# Editing a minibinder against a lipocalin/cytosolic fatty-acid binding domain-containing protein from Mesangiospermae

Target: MTTQKKEKEVVKDLDLERYMGRWYEIASFPSIFQPKNGVDTRATYTLNPDGTVDVLNETWNSGKRAFIQGSAYKTDPKSDEAKFKVKFYVPPFLPIIPVTGDYWVLYIDPKYQHAVIGQASRSYLWILSRTAHVEEETYKQLLEKAVEEGYDVSKLQKTPQSDTPPESNAAPDDTKDQMLK

Starting binder: EDLEDLSIEELFIKLKEMKEMFKKSGNEELEELVESMLFVIYNLYKNGVPDEDLKQVLIIFIEIIKEMYKKQ

This is the structural model for those sequences.
């Protein structure tokens, strides 16, 4: 992996407003941390007036919704690079300890429908789409973008997505309301 | 006590084993808390949290659960 690192360029001048909204995970590197029966993994990003981004990551594990909330912001506000820090507070029931990670947009298509996401360590890679399922040709093109960034795409595993993913990211008591904009 | 000597993988397995113990004993409260902690670890890893920080979070999670269990 590192022996093929020529340099990589993240997306420049990412249109943050266009990037907001829901993204389904189409594929990612496997890890021991993955929920065994996780399906419908997705992220929802909402831009705040102060320029930070609310992050909601969700999955359904054996039919039960799991989620975490965090905050993202540009690593360097003056840079044109799409490099973000993502902050979470732990533990989930007493969220007082801040923990920060890296989120780098390596590729975004011109219509903002598909993205390839990595990080400085190159330990993890995930492919995101506005739709829960993508055509095989589109998927192959996204893999090519990851290869251009020096990733071993043979490690990627497709993420299970149901035919009708849950529509709402609200709490279980009212999950039918979905924002339109 | 010796948690600092464990790898991230060993710590994660230990947390999963604690979940299974609570599941088998019918301790739904602690089972659910550990399940939420496992999901947090997954998301920290996916979002590029450095291994050093991830390890410390795992240690903290295990210690919190041990303390809560002692108080039951």
């Amino acid at each position: 992996m590192t022996t093929q690192k020529k340099e990589k360029e993240v997306v420049k001048d990412l249109d943050l407003e266009r990037y907001m909204g829901r993204w389904y995970e189409i594929a990612s590197f496997p890890s021991i941390f993955q929920p065994k029966n996780g399906v419908d993994t997705r992220a929802t990003y909402t831009l705040n007036p102060d320029g930070t981004v609310d992050v909601l990551n969700e999955t359904w594990n054996s039919g039960k919704r799991a989620f975490i909330q965090g905050s993202a912001y540009k690593t360097d506000p003056k840079s044109d690079e799409a490099k973000f820090k993502v902050k979470f507070y732990v533990p989930p029931f007493l969220p007082i300890i801040p923990v920060t990670g890296d989120y780098w947009v390596l590729y975004i298509d011109p219509k903002y429908q598909h993205a390839v996401i990595g990080q400085a360590s190159r330990s993890y890679l995930w492919i995101l789409s506005r739709t829960a399922h993508v055509e095989e040709e589109t998927y192959k093109q996204l893999l090519e973008k990851a290869v251009e960034e020096g990733y071993d795409v043979s490690k990627l595993q497709k993420t299970p997505q149901s035919d009708t993913p849950p529509e709402s990211n609200a709490a279980p008591d009212d999950t039918k309301d979905q924002m339109l904009k | 006590e010796d948690l600092e000597d464990l790898s991230i993988e060993e710590l994660f397995i230990k947390l999963k084993e604690m979940k299974e113990m609570f599941k088998k004993s019918g301790n739904e409260e602690l089972e659910e808390l550990v399940e939420s902690m496992l999901f947090v670890i997954y998301n920290l890893y996916k979002n590029g949290v450095p291994d050093e920080d991830l390890k410390q979070v795992l240690i903290i999670f295990i210690e919190i659960i041990k303390e809560m269990y002692k108080k039951q």

All structures and effects on binding here are computed predictions, not measurements.

## Step 1

In binder helix 2, E35 hydrogen-bonds to target N61, and L44 rests on target F88 and V99. Is predicted binding lower or higher after E35H+L44Y?

Much lower, so the starting binder remains the template, the best design so far. H35 loses the hydrogen bond. Y44 adds target I68 and V90, but binder F39 loses I68, suggesting crowding.

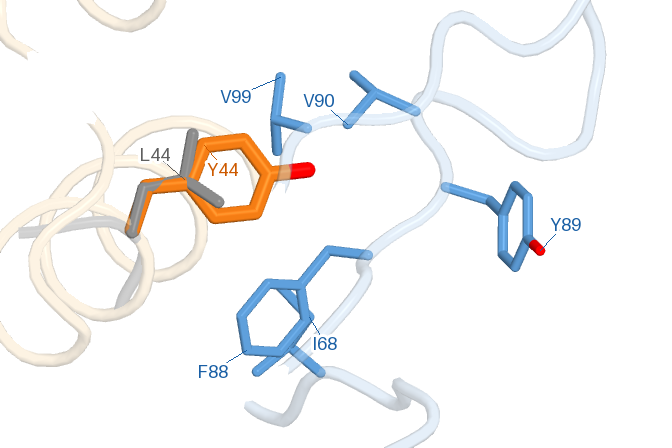
L44Y near target I68, F88, V90 and V99, with the old side chain gray, the new one orange and target residues blue. Here and below, any dashes link polar atoms that lie close in one sampled model; the text follows the consensus of the predictions, so the two can differ.

## Step 2

Binder L33 touches target F93, F39 covers target T59 and A66 through I68, and F61, in helix 3, meets target V90 and P91. What is the computed verdict on L33I+F39Y+F61V?

Detrimental. I33 keeps its contact and Y39 hydrogen-bonds to the target backbone, but V61 no longer reaches the target, possibly costing hydrophobic burial.

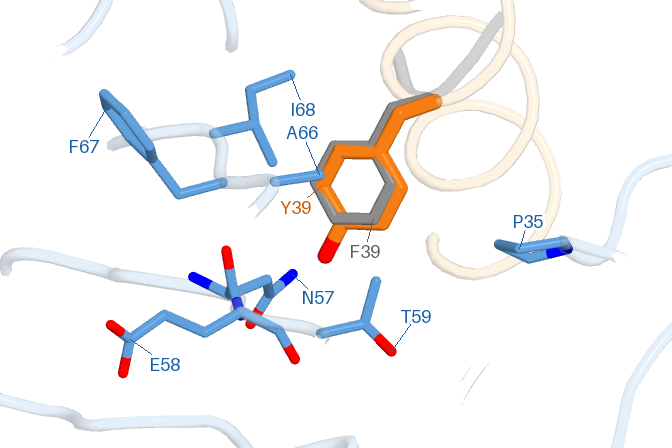
F39Y near target N57, E58, T59 and F67.

## Step 3

Binder F12, in helix 1, touches target I32 and F33. N47 contacts target F88 and pairs backbones with target D102, while loop residue V49 meets target V99. Is F12L+N47D+V49G predicted to bind more strongly or weakly than the template?

Far more weakly. No reliable pose emerges, so contacts cannot explain it. Smaller hydrophobic surfaces, or an acid beside target D102, might be responsible.

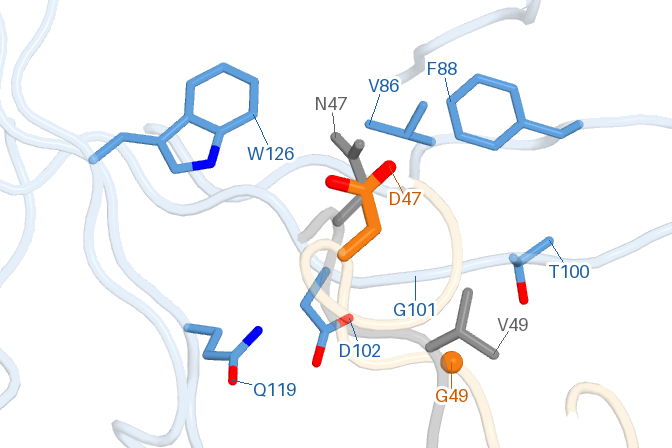
N47D+V49G near target F88, G101 and D102.

## Step 4

Binder E35 and N43 hydrogen-bond to target N61 and N57 respectively, and F61 meets target V90 and P91. Is modelled binding lower or higher after E35K+N43Q+F61L?

Neither, and the template stays. K35 loses contact, Q43 keeps its bond and L61 retains target P91. The bond to N61 appears dispensable.

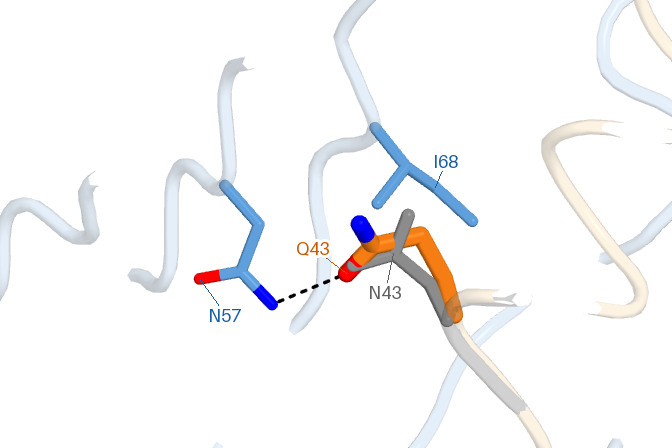
N43Q beside target N57 and I68.

## Step 5

Binder Y45 lies against target S31, F33 and Y124, and I60, in helix 3, touches target I97. What is the predicted verdict on Y45F+I60L?

Beneficial, making this the template. F45 keeps the same partners, L60 only grazes target V90 and I97, and binder M37 and F61 gain target P92. Subtle repacking may help, but neither edit is isolated.

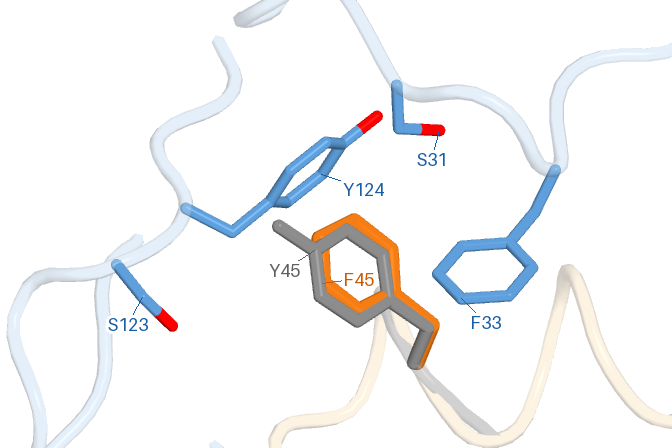
Y45F among target S31, F33 and Y124.

## Step 6

Binder K46 forms a salt bridge with target E25 and lies along target Y124 and W126. S36 and M68 brush target P92 and F93 respectively. Should S36G+K46M+M68L bind more strongly or weakly?

More weakly, by prediction. M46 keeps the aromatic contacts but cannot pair charges, a plausible cost. G36 and L68 lose contact, and glycine may also loosen helix 2.

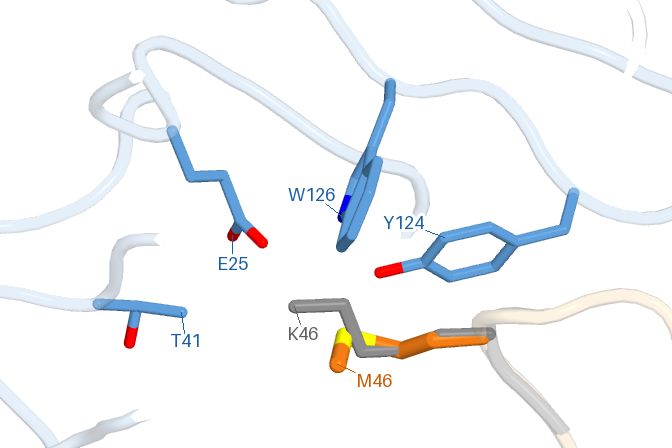
K46M near target E25, Y124 and W126.

## Step 7

Binder F39 spans target E58, T59 and A66 through I68, I41 touches target F33, and K46 pairs with target E25. Is computed binding lower or higher after F39W+I41M+K46L?

Much lower. M41 keeps its partner, but W39 loses target E58, F67 and I68, and L46 forfeits the salt bridge. Poor ring fit and lost charge could both contribute.

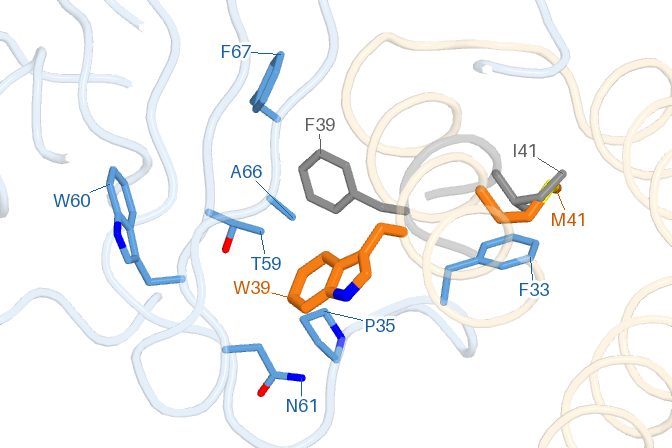
F39W+I41M near target F33, P35, T59 and A66.

## Step 8

Binder L33 touches target F93, S36 grazes target P92, and N47 meets target V86, F88 and the D102 backbone. What is the modelled verdict on L33E+S36K+N47I?

Beneficial, and all three edits enter the template. E33 keeps its contact and K36 settles against target P92. I47 preserves the backbone pairing and adds target G101. Isoleucine plausibly suits these nonpolar strand residues, though the credit cannot be divided.

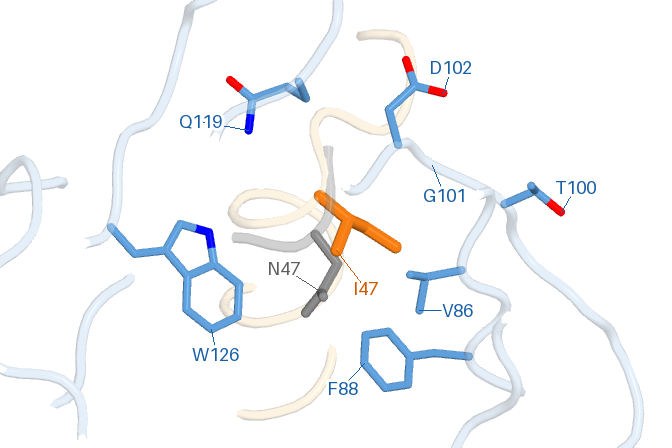
N47I near target V86, F88, G101 and D102.

## Step 9

Binder E35 bonds to target N61, and Y42 lies on the target's F33–P35 loop. Is E35F+Y42F expected to bind more strongly or weakly?

More weakly. F42 adds target Y124, and F35 spreads over target P35, T59 through N61, and A66. However, binder E33, K36 and M37 lose target P92 or F93, so the new ring may shift helix 2.

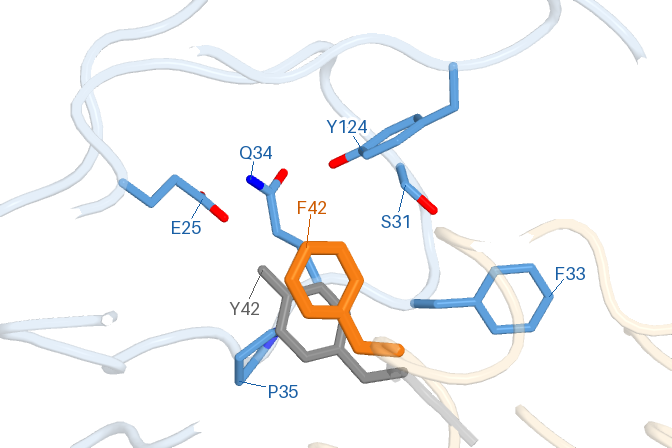
Y42F near target F33, Q34, P35 and Y124.

## Step 10

Binder F39 covers target P35 and the strands around T59 and F67, F45 meets target S31, F33 and Y124, and V49 touches target V99. Is predicted binding lower or higher after F39Y+F45W+V49H?

Lower. Y39 loses target P35 and E58, W45 keeps its partners, and H49 bonds to the target T100 backbone. Binder K46 loses its bond to target Q119, perhaps displaced by the added bulk.

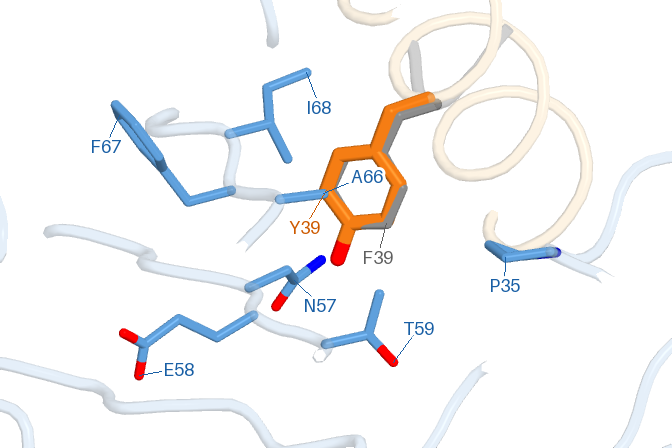
F39Y near target T59, A66, F67 and I68.

## Step 11

Binder M21, in helix 1, makes no steady contact, while F45 touches target S31, F33 and Y124. What is the computed verdict on M21F+F45Y?

Neutral, leaving the template unchanged. F21 makes no steady contact either, and Y45 keeps the same partners. The hydroxyl seems unimportant, hinting that I60L mattered in step 5.

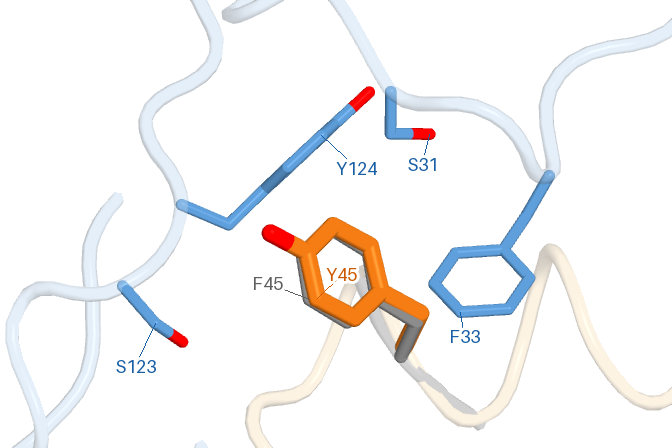
F45Y among target S31, F33 and Y124.

## Step 12

Binder V40 and N43 both touch target I68, N43 also bonds to target N57, and F45 sits by target F33 and Y124. Is V40M+N43Y+F45Y a stronger or weaker predicted binder?

Weaker. M40 adds target V90 and P92, while Y43 reaches target W126 but loses the hydrogen bond. Since F45Y was tolerated in step 11, the lost bond or extra bulk at 40 and 43 is the likelier cause.

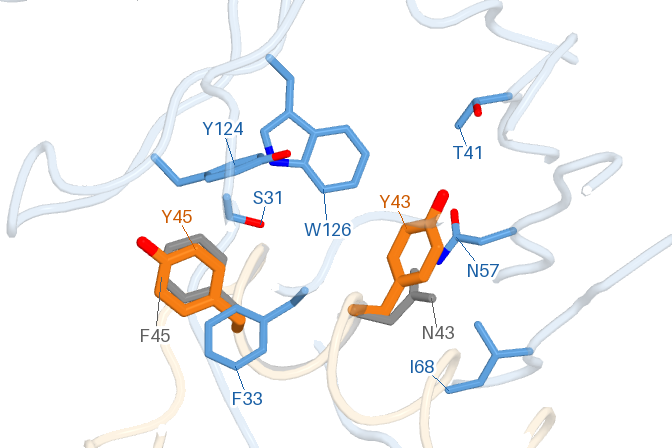
N43Y+F45Y near target F33, N57, I68, Y124 and W126.

## Step 13

Binder I8, in helix 1, touches target F33, E32 forms a salt bridge with target K64, and N43 bonds to target N57. Is modelled binding lower or higher after I8P+E32N+N43Q?

Essentially the same, so the template stands. P8 and N32 only skim their partners, while Q43 keeps its bond. This salt bridge appears expendable.

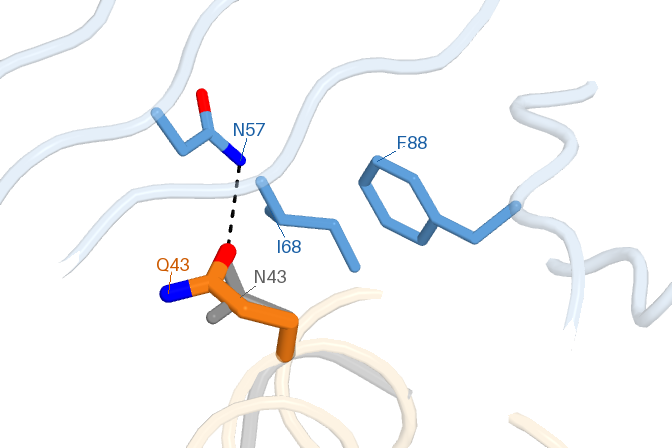
N43Q beside target N57, I68 and F88.

## Step 14

Binder K19, in helix 1, has no steady partner, and Y42 rests on target F33 through P35. What is the predicted verdict on K19R+Y42F?

Neutral, and neither edit is kept. R19 remains unengaged and F42 holds the same loop. The ring apparently suffices, which points to E35F as the problem in step 9.

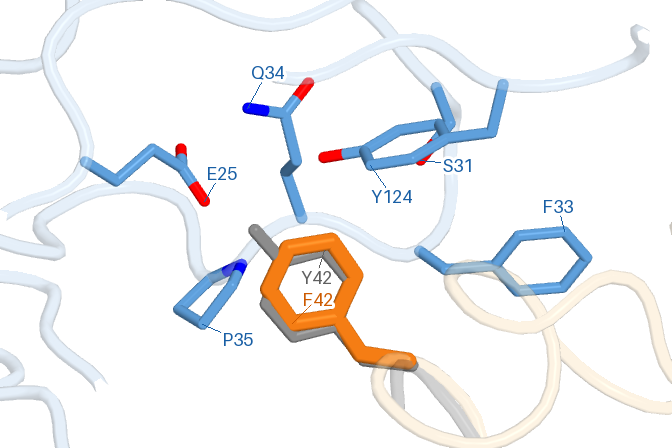
Y42F beside target F33, Q34 and P35.

## Step 15

Binder L38 brushes target F33, and F39 covers target P35, E58, T59 and A66 through I68. Is L38M+F39Y expected to bind more strongly or weakly?

About on par, so the template stays. M38 remains marginal and Y39 keeps all but target E58. Tyrosine seems acceptable here, shifting suspicion in steps 2 and 10 to the accompanying edits.

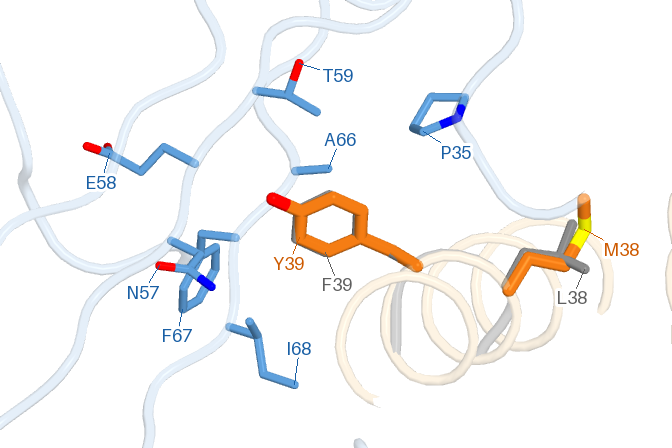
F39Y+L38M near target P35, T59, F67 and I68.

## What the predictions favor

The best design carries L33E+S36K+Y45F+N47I+I60L and is predicted to bind better than the start, with a confidently modelled interface.

Its sequence: EDLEDLSIEELFIKLKEMKEMFKKSGNEELEEEVEKMLFVIYNLFKIGVPDEDLKQVLILFIEIIKEMYKKQ

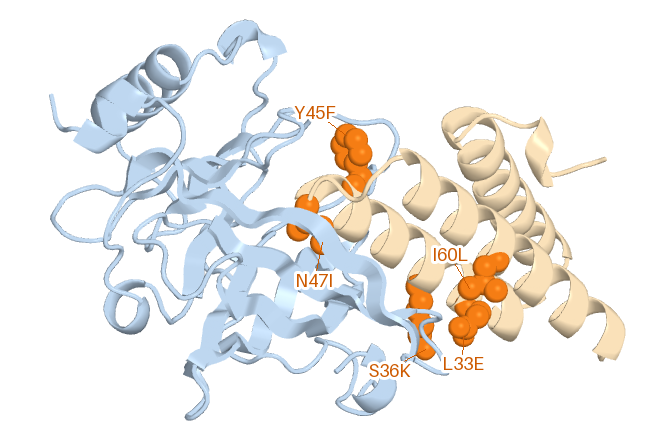
The final complex, with the target pale blue, the binder pale orange and changed side chains as orange spheres.

Binder helix 2 carries most of the interface. The predictions favor phenylalanine or tyrosine at 39, over the target's strands, and at 42 and 45, around target F33. They favor an amide at 43 for target N57, lysine at 46 for target E25, and aliphatic L44 and I47 against target F88. Binder F12, V49 and F61 supply flanking hydrophobic contacts, with leucine tolerated at 61.

Most edits were tested only in combination, so the cautions are inferences. Avoid phenylalanine at 35, tryptophan at 39 or 45, tyrosine at 43 or 44, valine at 61, an acid at 47 and losing the charge at 46. Bulkier side chains often touch more of this target without improving predicted binding.